Substitutions in an antibody Fv against a Flavobacteriales deaminase

The site on 2-iminobutanoate/2-iminopropanoate deaminase from Flavobacteriales posed a mixed chemical problem. Its helices and loops placed hydrophobic side chains beside charged groups and exposed backbone, so a binder had to cover nonpolar surface while leaving polar groups paired or in water.

Target sequence: MKRKIINTKKSPAPIGPYNQAIYINNMLFISGQIALDPKSMKLNNKSIIDETHQVMINIKNILKESEMDFNNVVKASIFLSNMDLFKEVNNIYGSYFITGNEPARETIAVKTLPMNVNVEISIIASI

Starting Fv: VH: QVQLVQSGAEVKKPGASVKVSCKAFGYTFTSHLIHWVRQAPGQGLEWVGWINPRDGRTNYAQKFQGRVTMTRDTSISTAYMELSRLRSDDTAVYYCARLDNIDFSLDIWGQGTMVTVSS VL: DIQMTQSPSSVSASVGDRVTIACRASESVGLLLNWYQQRPGKAPQLLIYAASNLASGVPSRFSGSGSGTDFTLTINSLQPEDFATYYCQQNNMKSSTFGGGTKLEIK

The two are predicted to dock like this:
């Protein structure tokens, strides 16, 4: 199977050695998203609610570029700067999925995230 | 020619129930949530709830909990909303609308069903 | 629950005018904000989705802007067919809330 590189201007351009997503074998592997605004490339982190929404919007636009939606998501990995953020992040994250169709998931707190952000989310989707 | 076609107008007495139907055409019925929205005469839009036609799961606005039941029959691509213990302030046009899965918008609306509750 | 506050409740304007309608959410909804147009006696129609994207067939004189809690619908150079009621809506996969509506009337 030949892999396909996914790239959209509606999500943040890569700032390092990665692609926004790779499509192969009917599966989409989305790089961990942080709350960069795709136009300004500045963080949208006024609040954890706004930060999480921006992460989810960046994921949404990569899914859309791949002709998918959140119902195609099979795995999500959520990385937090502090587990005290879990309740708020979980509430916003969950609002993008139909109840009962949520993906498999892990959530962990880490010492530090890129650009010292509070939330990063990595996604695997499938047709 | 994607469309939603609703059942005809209903006149009911207080305390009765009404069941409105919404038949889907031109798309895969089980792939999109169906929302129900009502509008009393001269008033704004009020969300009632949604149903997932795939598995029958629902979510209702708090105001309607205990009085509304949403169902579907996938064999005829039809969603239903039943409102019980009707009162005069339930008089409204009831709309069904399809959710766009990627943009989270109500992109296709039924024509509306007038329900009049009068003594 | 997220509350949507829409202002003004009504506007009188002339053909050719520029009109701005505001919508405020009680908490951030990111970009999950839609606008609908409803002509008298008709079902609502999607006008704008995801805060700023025009639905299919919507003229370019309509525009949407905003994110988080504050959103704006702008109509440049009003046409006779634009006299209608406009609703904002927050919508996610859990629930939905509409604003109270803005009736746009011919002056």
């Amino acid at each position: 199977m030949k892999r396909k590189i996914i790239n959209t201007k509606k999500s943040p351009a890569p700032i390092g050695p990665y692609n926004q997503a790779i499509y192969i074998n009917n599966m989409l592997f989305i790089s961990g998203q942080i709350a960069l605004d795709p136009k300004s490339m500045k963080l949208n982190n006024k609040s954890i609610i706004d930060e999480t929404h921006q992460v989810m919007i960046n994921i949404k636009n990569i899914l859309k570029e791949s002709e998918m939606d959140f119902n195609n998501v099979v795995k999500a990995s959520i990385f937090l700067s502090n587990m005290d953020l879990f309740k708020e992040v979980n509430n916003i994250y969950g609002s993008y999925f139909i109840t009962g169709n949520e993906p498999a998931r892990e959530t962990i707190a880490v010492k530090t995230l890129p650009m010292n952000v509070n939330v990063e989310i990595s996604i695997i989707a499938s047709i | 020619q994607v469309q939603l076609v609703q059942s005809g107008a209903e006149v009911k007495k207080p305390g009765a129930s009404v069941k409105v139907s919404c038949k889907a055409f031109g798309y895969t019925f089980t792939s999109h949530l169906i929302h129900w929205v009502r509008q009393a005469p001269g008033q704004g839009l009020e969300w009632v709830g949604w149903i997932n036609p795939r598995d029958g799961r629902t979510n209702y606005a708090q105001k309607f909990q205990g009085r509304v039941t949403m169902t579907r029959d996938t064999s005829i691509s039809t969603a239903y909303m039943e409102l019980s213990r009707l009162r005069s302030d339930d008089t409204a046009v009831y709309y069904c609308a399809r959710l766009d899965n990627i943009d989270f918008s109500l992109d296709i609306w039924g024509q509306g069903t007038m329900v009049t509750v009068s003594s | 629950d997220i509350q949507m506050t829409q202002s003004p409740s009504s506007v009188s304007a002339s053909v050719g005018d520029r009109v701005t309608i505001a919508c405020r959410a009680s908490e951030s909804v990111g970009l999950l904000l839609n606008w609908y147009q409803q002509r008298p006696g008709k079902a609502p129609q999607l006008l704008i989705y995801a805060a700023s994207n025009l639905a299919s067939g919507v003229p370019s004189r309509f525009s949407g802007s905003g994110s988080g809690t504050d959103f704006t619908l702008t109509i440049n150079s009003l046409q006779p067919e634009d006299f209608a009621t406009y609703y904002c809506q927050q919508n996610n996969m859990k629930s939905s809330t509409f604003g109270g509506g803005t009736k746009l009337e011919i002056k």

All structures and binding changes were computed predictions, with no laboratory measurement. Binder residues carry H: or L: for the heavy or light chain, target residues have no prefix, and numbering is sequential along each chain.

At the start, CDR-H3 paired H:D103 with K60 and K64 and set H:F104 against F70 and Y96. CDR-L1 reached D50, H53, I57 and Y96, while CDR-L3 followed the stretch from S95 to I98.

In round 1, L:M93Y was predicted to be strongly affinity-lowering. The CDR-L3 methionine had rested against Y96, F97 and I98, with a main-chain hydrogen bond to S95. The variant with the bulkier, stiffer tyrosine could not be placed reliably, and the starting design remained the current lead.

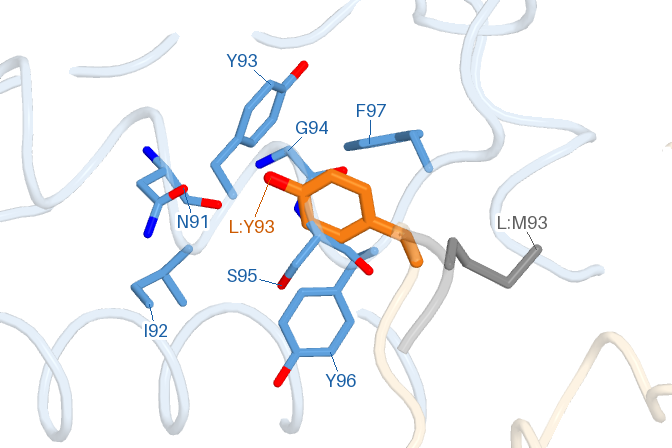
L:M93Y overlaid on the earlier pose near S95, Y96 and F97, with the old side chain gray, the new one orange and target residues blue. Throughout, dashed lines are the polar contacts of just the one model drawn; the text goes by what most predictions agree on, which may be fewer bonds.

In round 2, per the model, H:D103E + L:M93Y probably boosted affinity. The glutamate kept the salt bridges to K60 and K64. The tyrosine preserved the methionine's contacts and added a hydrogen bond to N71, although H:L33 lost its packing against I98. Since tyrosine alone had fared badly, the longer acid may have given the interface enough play to accommodate the ring. Both substitutions were carried forward.

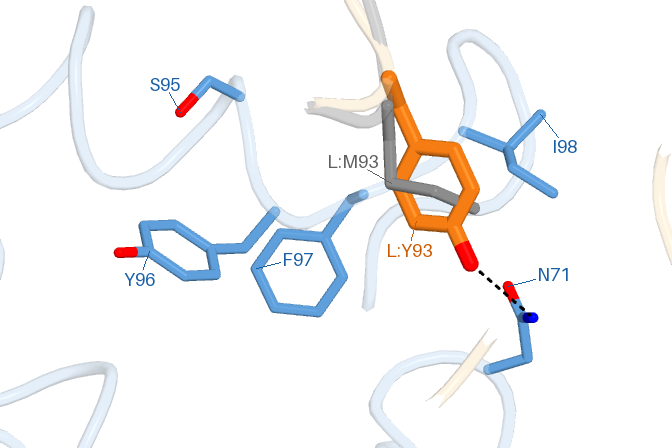
L:M93Y with N71 and S95 through I98.

With L:K94E in round 3, predicted binding deteriorated sharply relative to the current lead. This CDR-L3 lysine had hydrogen-bonded to the N91 backbone and lain against G94 and S95. No dependable complex emerged, possibly because glutamate is shorter, oppositely charged and unable to donate that bond.

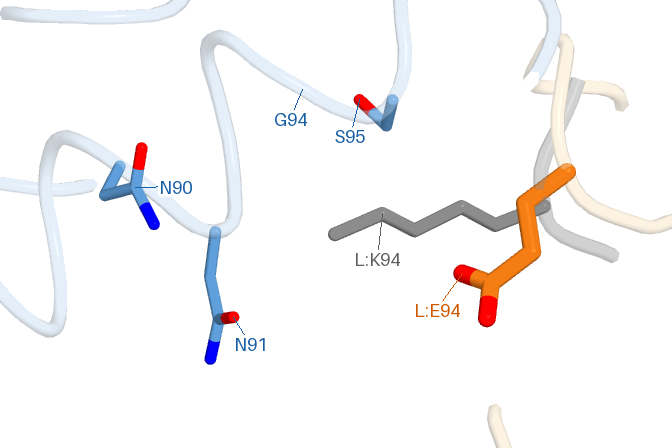
L:K94E overlaid on the earlier pose near N91, G94 and S95.

The round 4 variant, L:L32W + L:Y93L, looked like a much worse binder in the model. L:L32 in CDR-L1 had contacted I57 and Y96, and the variant's position was uncertain. Crowding by tryptophan or loss of the tyrosine's ring and bond to N71 could have been responsible.

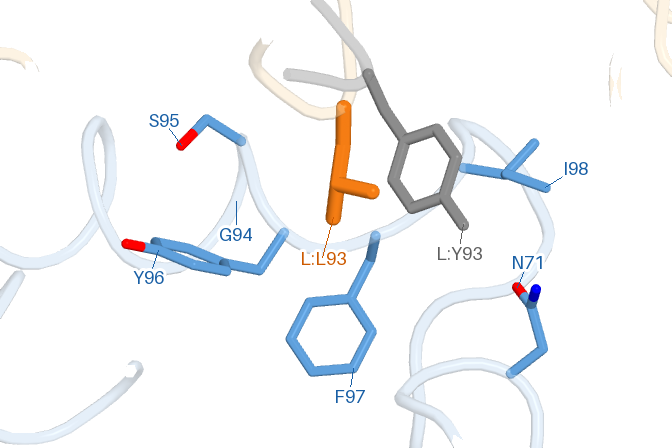
L:Y93L overlaid on the earlier pose near N71 and Y96 through I98.

In round 5, the computed consequence of L:G30S for complex formation was a large loss. The CDR-L1 glycine had only grazed H53, so its contacts did not explain why the variant lacked a clear placement. The loop may have needed glycine's small size or backbone freedom.

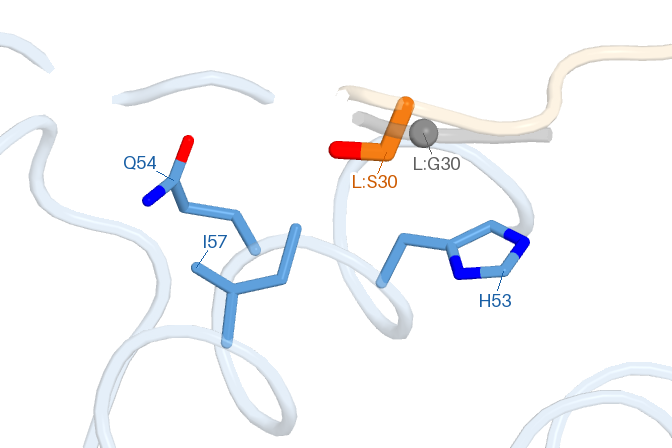
L:G30S with H53, Q54 and I57.

In round 6, L:N92Y + L:Y93W was predicted to be severely affinity-lowering. The asparagine had sat against S95, beside the tyrosine covering Y96 through I98. No trustworthy arrangement was found, perhaps because enlarging adjacent residues overfilled the space between CDR-L3 and the target.

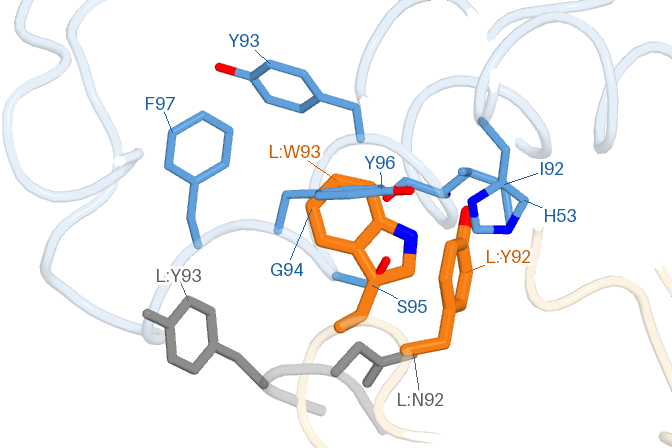
L:N92Y + L:Y93W overlaid on the earlier pose near H53 and S95 through F97.

In round 7, the model indicated that H:R57Q + H:L99N probably raised affinity. In CDR-H2, glutamine kept the arginine's hydrogen bond to the T99 backbone without its positive charge. Neither residue at H:99 in CDR-H3 touched the target consistently. These contacts did not explain the gain, and the pair entered the current lead together.

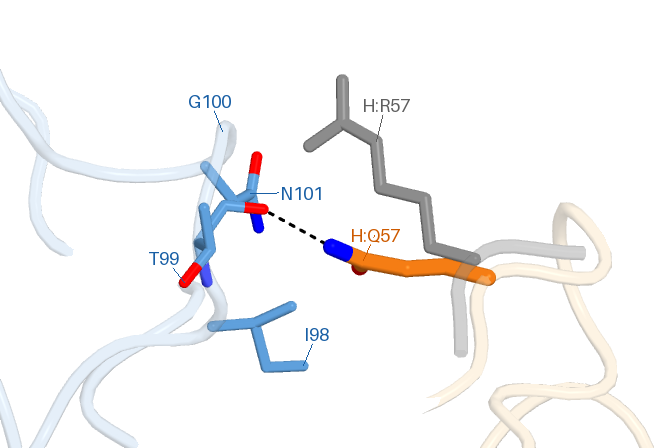
H:R57Q with I98 through N101.

With L:L31F + L:Y93W in round 8, modelled binding fell far below that of the current lead. Phenylalanine in CDR-L1 met I57 as leucine had, and tryptophan kept the contacts with S95 through I98 while adding a hydrogen bond to the Y96 backbone. However, L:L32 lost contact with I57, suggesting that the larger rings disturbed neighboring packing.

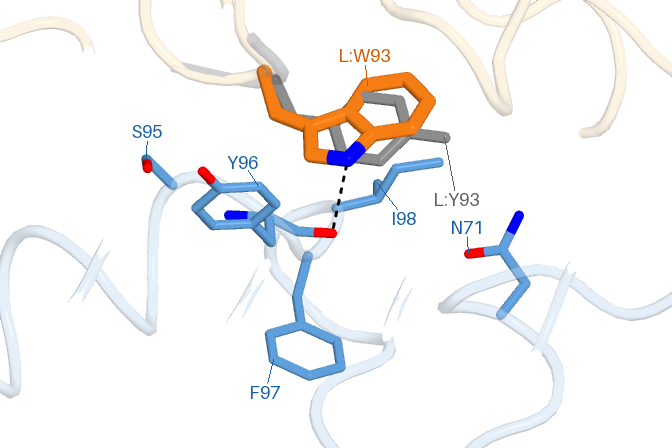
L:Y93W with N71 and S95 through I98.

The round 9 variant, H:E103H + L:N92P, appeared in prediction to be a far poorer binder. The original residues had bridged to K60 and K64 and contacted S95, respectively, and the variant found no well-defined fit. Histidine lacks the negative charge and proline constrains the backbone, so either could have contributed.

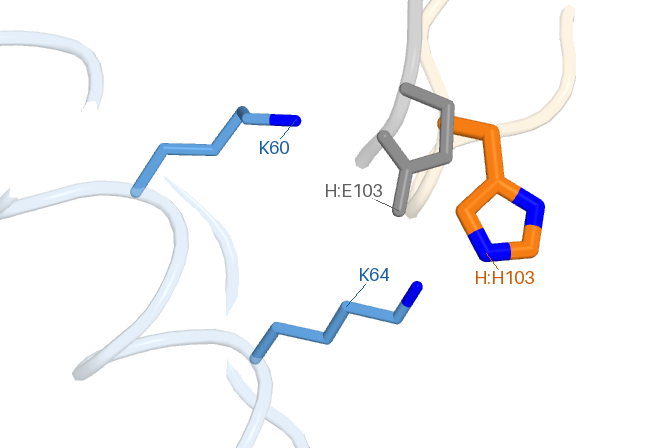
H:E103H overlaid on the earlier pose near K60 and K64.

In round 10, H:W50I + L:Y93W brought a large computed loss in complex formation. H:W50 in CDR-H2 had only brushed I98, though its ring may have supported nearby loops. The new contacts were unresolved. Tryptophan at L:93 again accompanied a steep decline, but had not been tested alone.

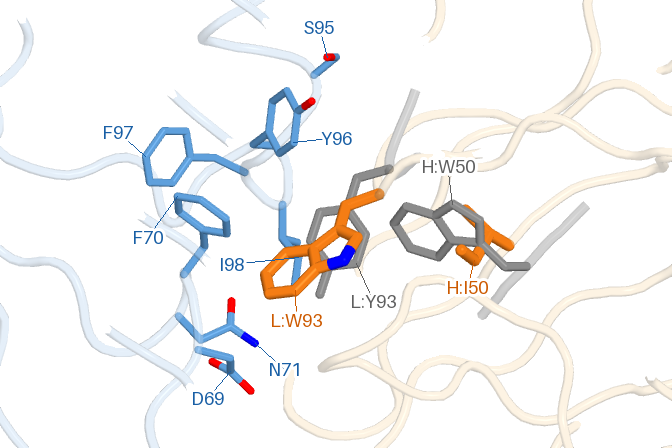
H:W50I + L:Y93W with D69 through N71 and S95 through I98.

In round 11, H:L33V + L:V29Y was predicted to be markedly affinity-lowering. The CDR-H1 leucine had made marginal contact with I98, as had the CDR-L1 valine with H53. The variant had no reliable orientation, which such light contacts did not explain; altered loop shape was one possibility.

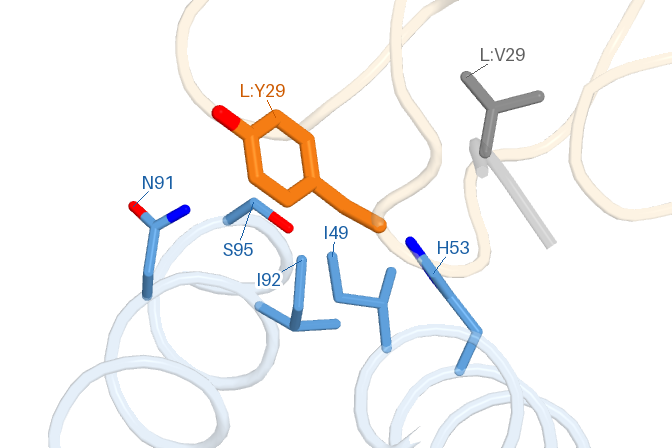
L:V29Y overlaid on the earlier pose near I49, H53 and I92.

In round 12, according to the model, L:K94I probably lowered affinity greatly. The lysine had hydrogen-bonded to both the backbone and side chain of N91 and touched S95. Isoleucine's side chain cannot form such bonds, and the complex became uncertain. Together with round 3, this suggested a need for a long hydrogen-bond donor.

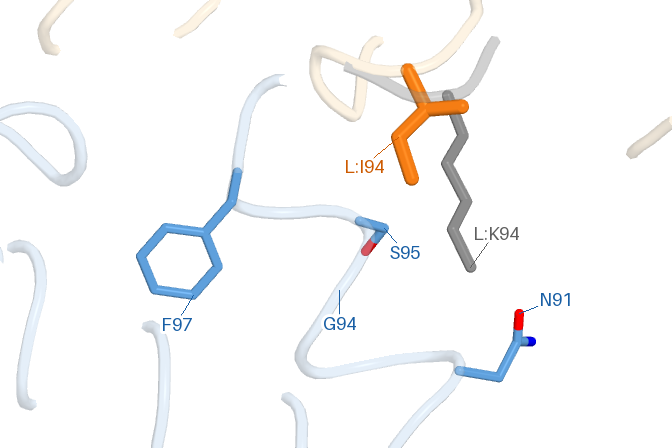
L:K94I overlaid on the earlier pose near N91, G94 and S95.

With H:I102Q in round 13, predicted binding improved over the current lead. Glutamine in CDR-H3 stayed against K64 and added a hydrogen bond to the M68 backbone, while H:N101 regained contact with D69. Its methylenes apparently preserved the packing as its amide paired with exposed backbone. The substitution was retained.

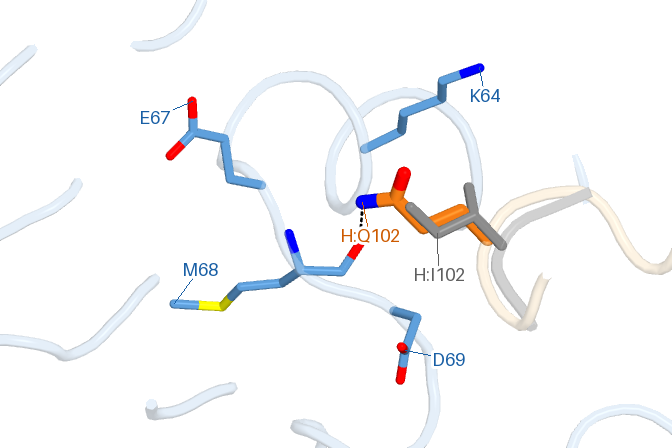
H:I102Q with K64, E67, M68 and D69.

The round 14 variant, H:R54Y + L:Y49W, was modelled as a much weaker binder. The CDR-H2 arginine had scarcely reached the target's N101, and the framework tyrosine had only skimmed K64. These peripheral contacts left the decline unexplained, and the variant could not be positioned with confidence.

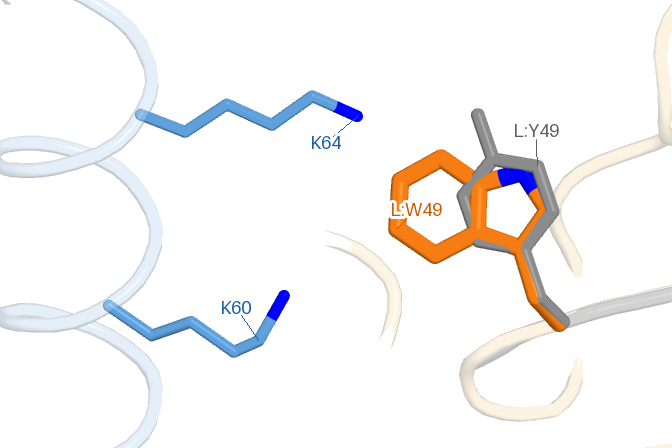
L:Y49W overlaid on the earlier pose near K60 and K64.

In round 15, the computed consequence of L:N53D for complex formation was a gain. The CDR-L2 asparagine had no persistent target partner, whereas aspartate formed a salt bridge with K10. Because the two side chains are similar in size, the added charge was the likely cause. The variant became the current lead.

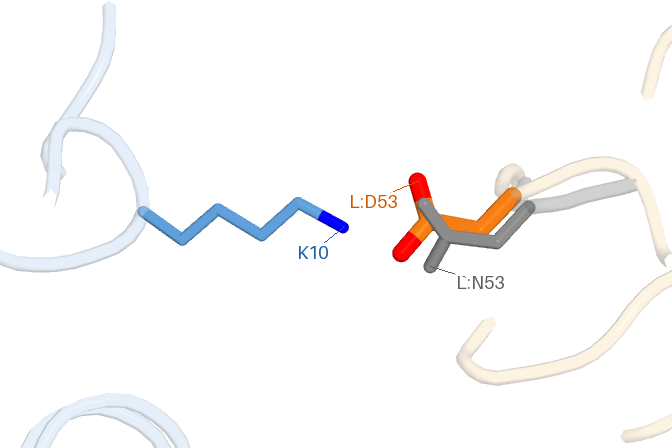
L:N53D with K10.

In round 16, L:N92S was predicted to be roughly affinity-preserving. Serine lay against S95 as asparagine had, suggesting that either small polar residue suited the position. The current lead kept its asparagine.

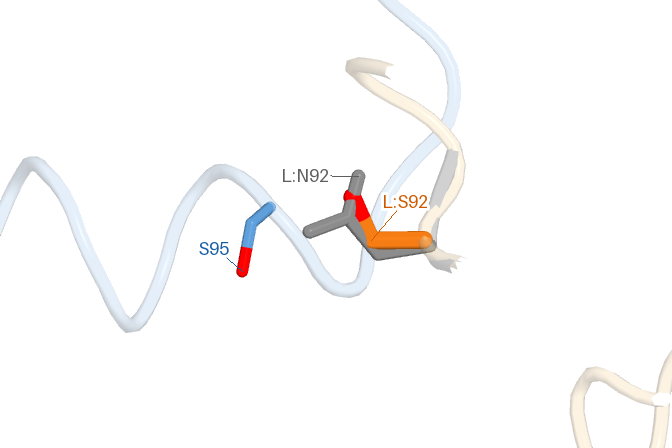
L:N92S with S95.

In round 17, per the model, H:Q102W + L:Y93K probably reduced affinity substantially. Tryptophan kept the K64 and M68 contacts and also reached E67 and D69. Lysine held the contacts with S95 through I98 but lacked the bond to N71. Elsewhere, H:L33 met I98 and L:K94 bonded to T99 and the F97 backbone, while L:S28 lost its backbone bond to H53. The added contacts may have reflected a shifted, less favorable fit, and the pair was dropped.

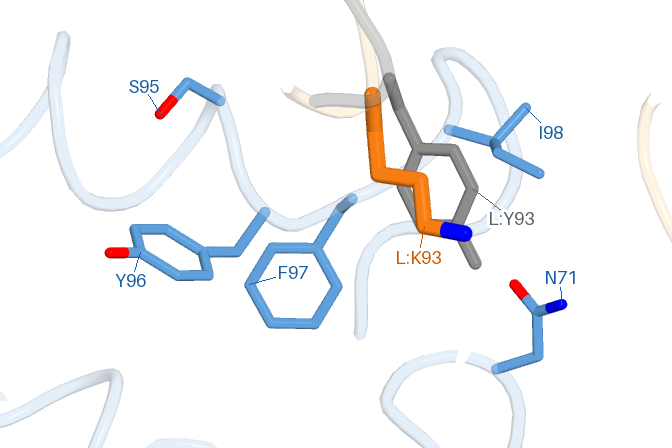
L:Y93K with N71 and S95 through I98.

The best design overall came from round 15 and carried H:R57Q + H:L99N + H:I102Q + H:D103E + L:N53D + L:M93Y. It was predicted to bind far better than the starting Fv, through a confidently modelled interface.

Final Fv: VH: QVQLVQSGAEVKKPGASVKVSCKAFGYTFTSHLIHWVRQAPGQGLEWVGWINPRDGQTNYAQKFQGRVTMTRDTSISTAYMELSRLRSDDTAVYYCARNDNQEFSLDIWGQGTMVTVSS VL: DIQMTQSPSSVSASVGDRVTIACRASESVGLLLNWYQQRPGKAPQLLIYAASDLASGVPSRFSGSGSGTDFTLTINSLQPEDFATYYCQQNNYKSSTFGGGTKLEIK

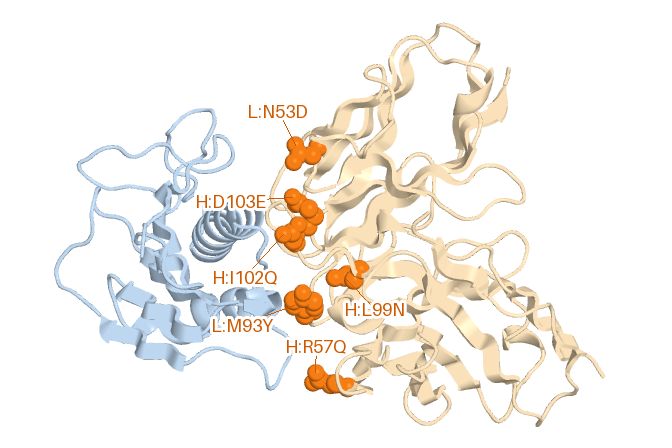
The whole final complex, with the target pale blue, the binder pale orange and side chains that differ from the start as orange spheres.

The predictions favored an interface carried by CDR-H3, CDR-L3 and CDR-L1, with acids facing the target's lysines: glutamate at H:103 for K60 and K64 and, from CDR-L2, aspartate at L:53 for K10. Glutamines at H:102 and H:57 paired with the backbone of M68 and T99, while hydrophobic H:F104, L:L31 and L:L32 covered F70, I57 and Y96, and L:S28 bonded to D50 and H53. In CDR-L3, the predictions favored a small polar residue at L:92, lysine at L:94 and tyrosine at L:93, the last only alongside H:E103. They disfavored replacing L:G30 or L:K94 and, on the weaker evidence of paired substitutions, removing the acid at H:103 or adding further aromatic bulk to the light-chain loops.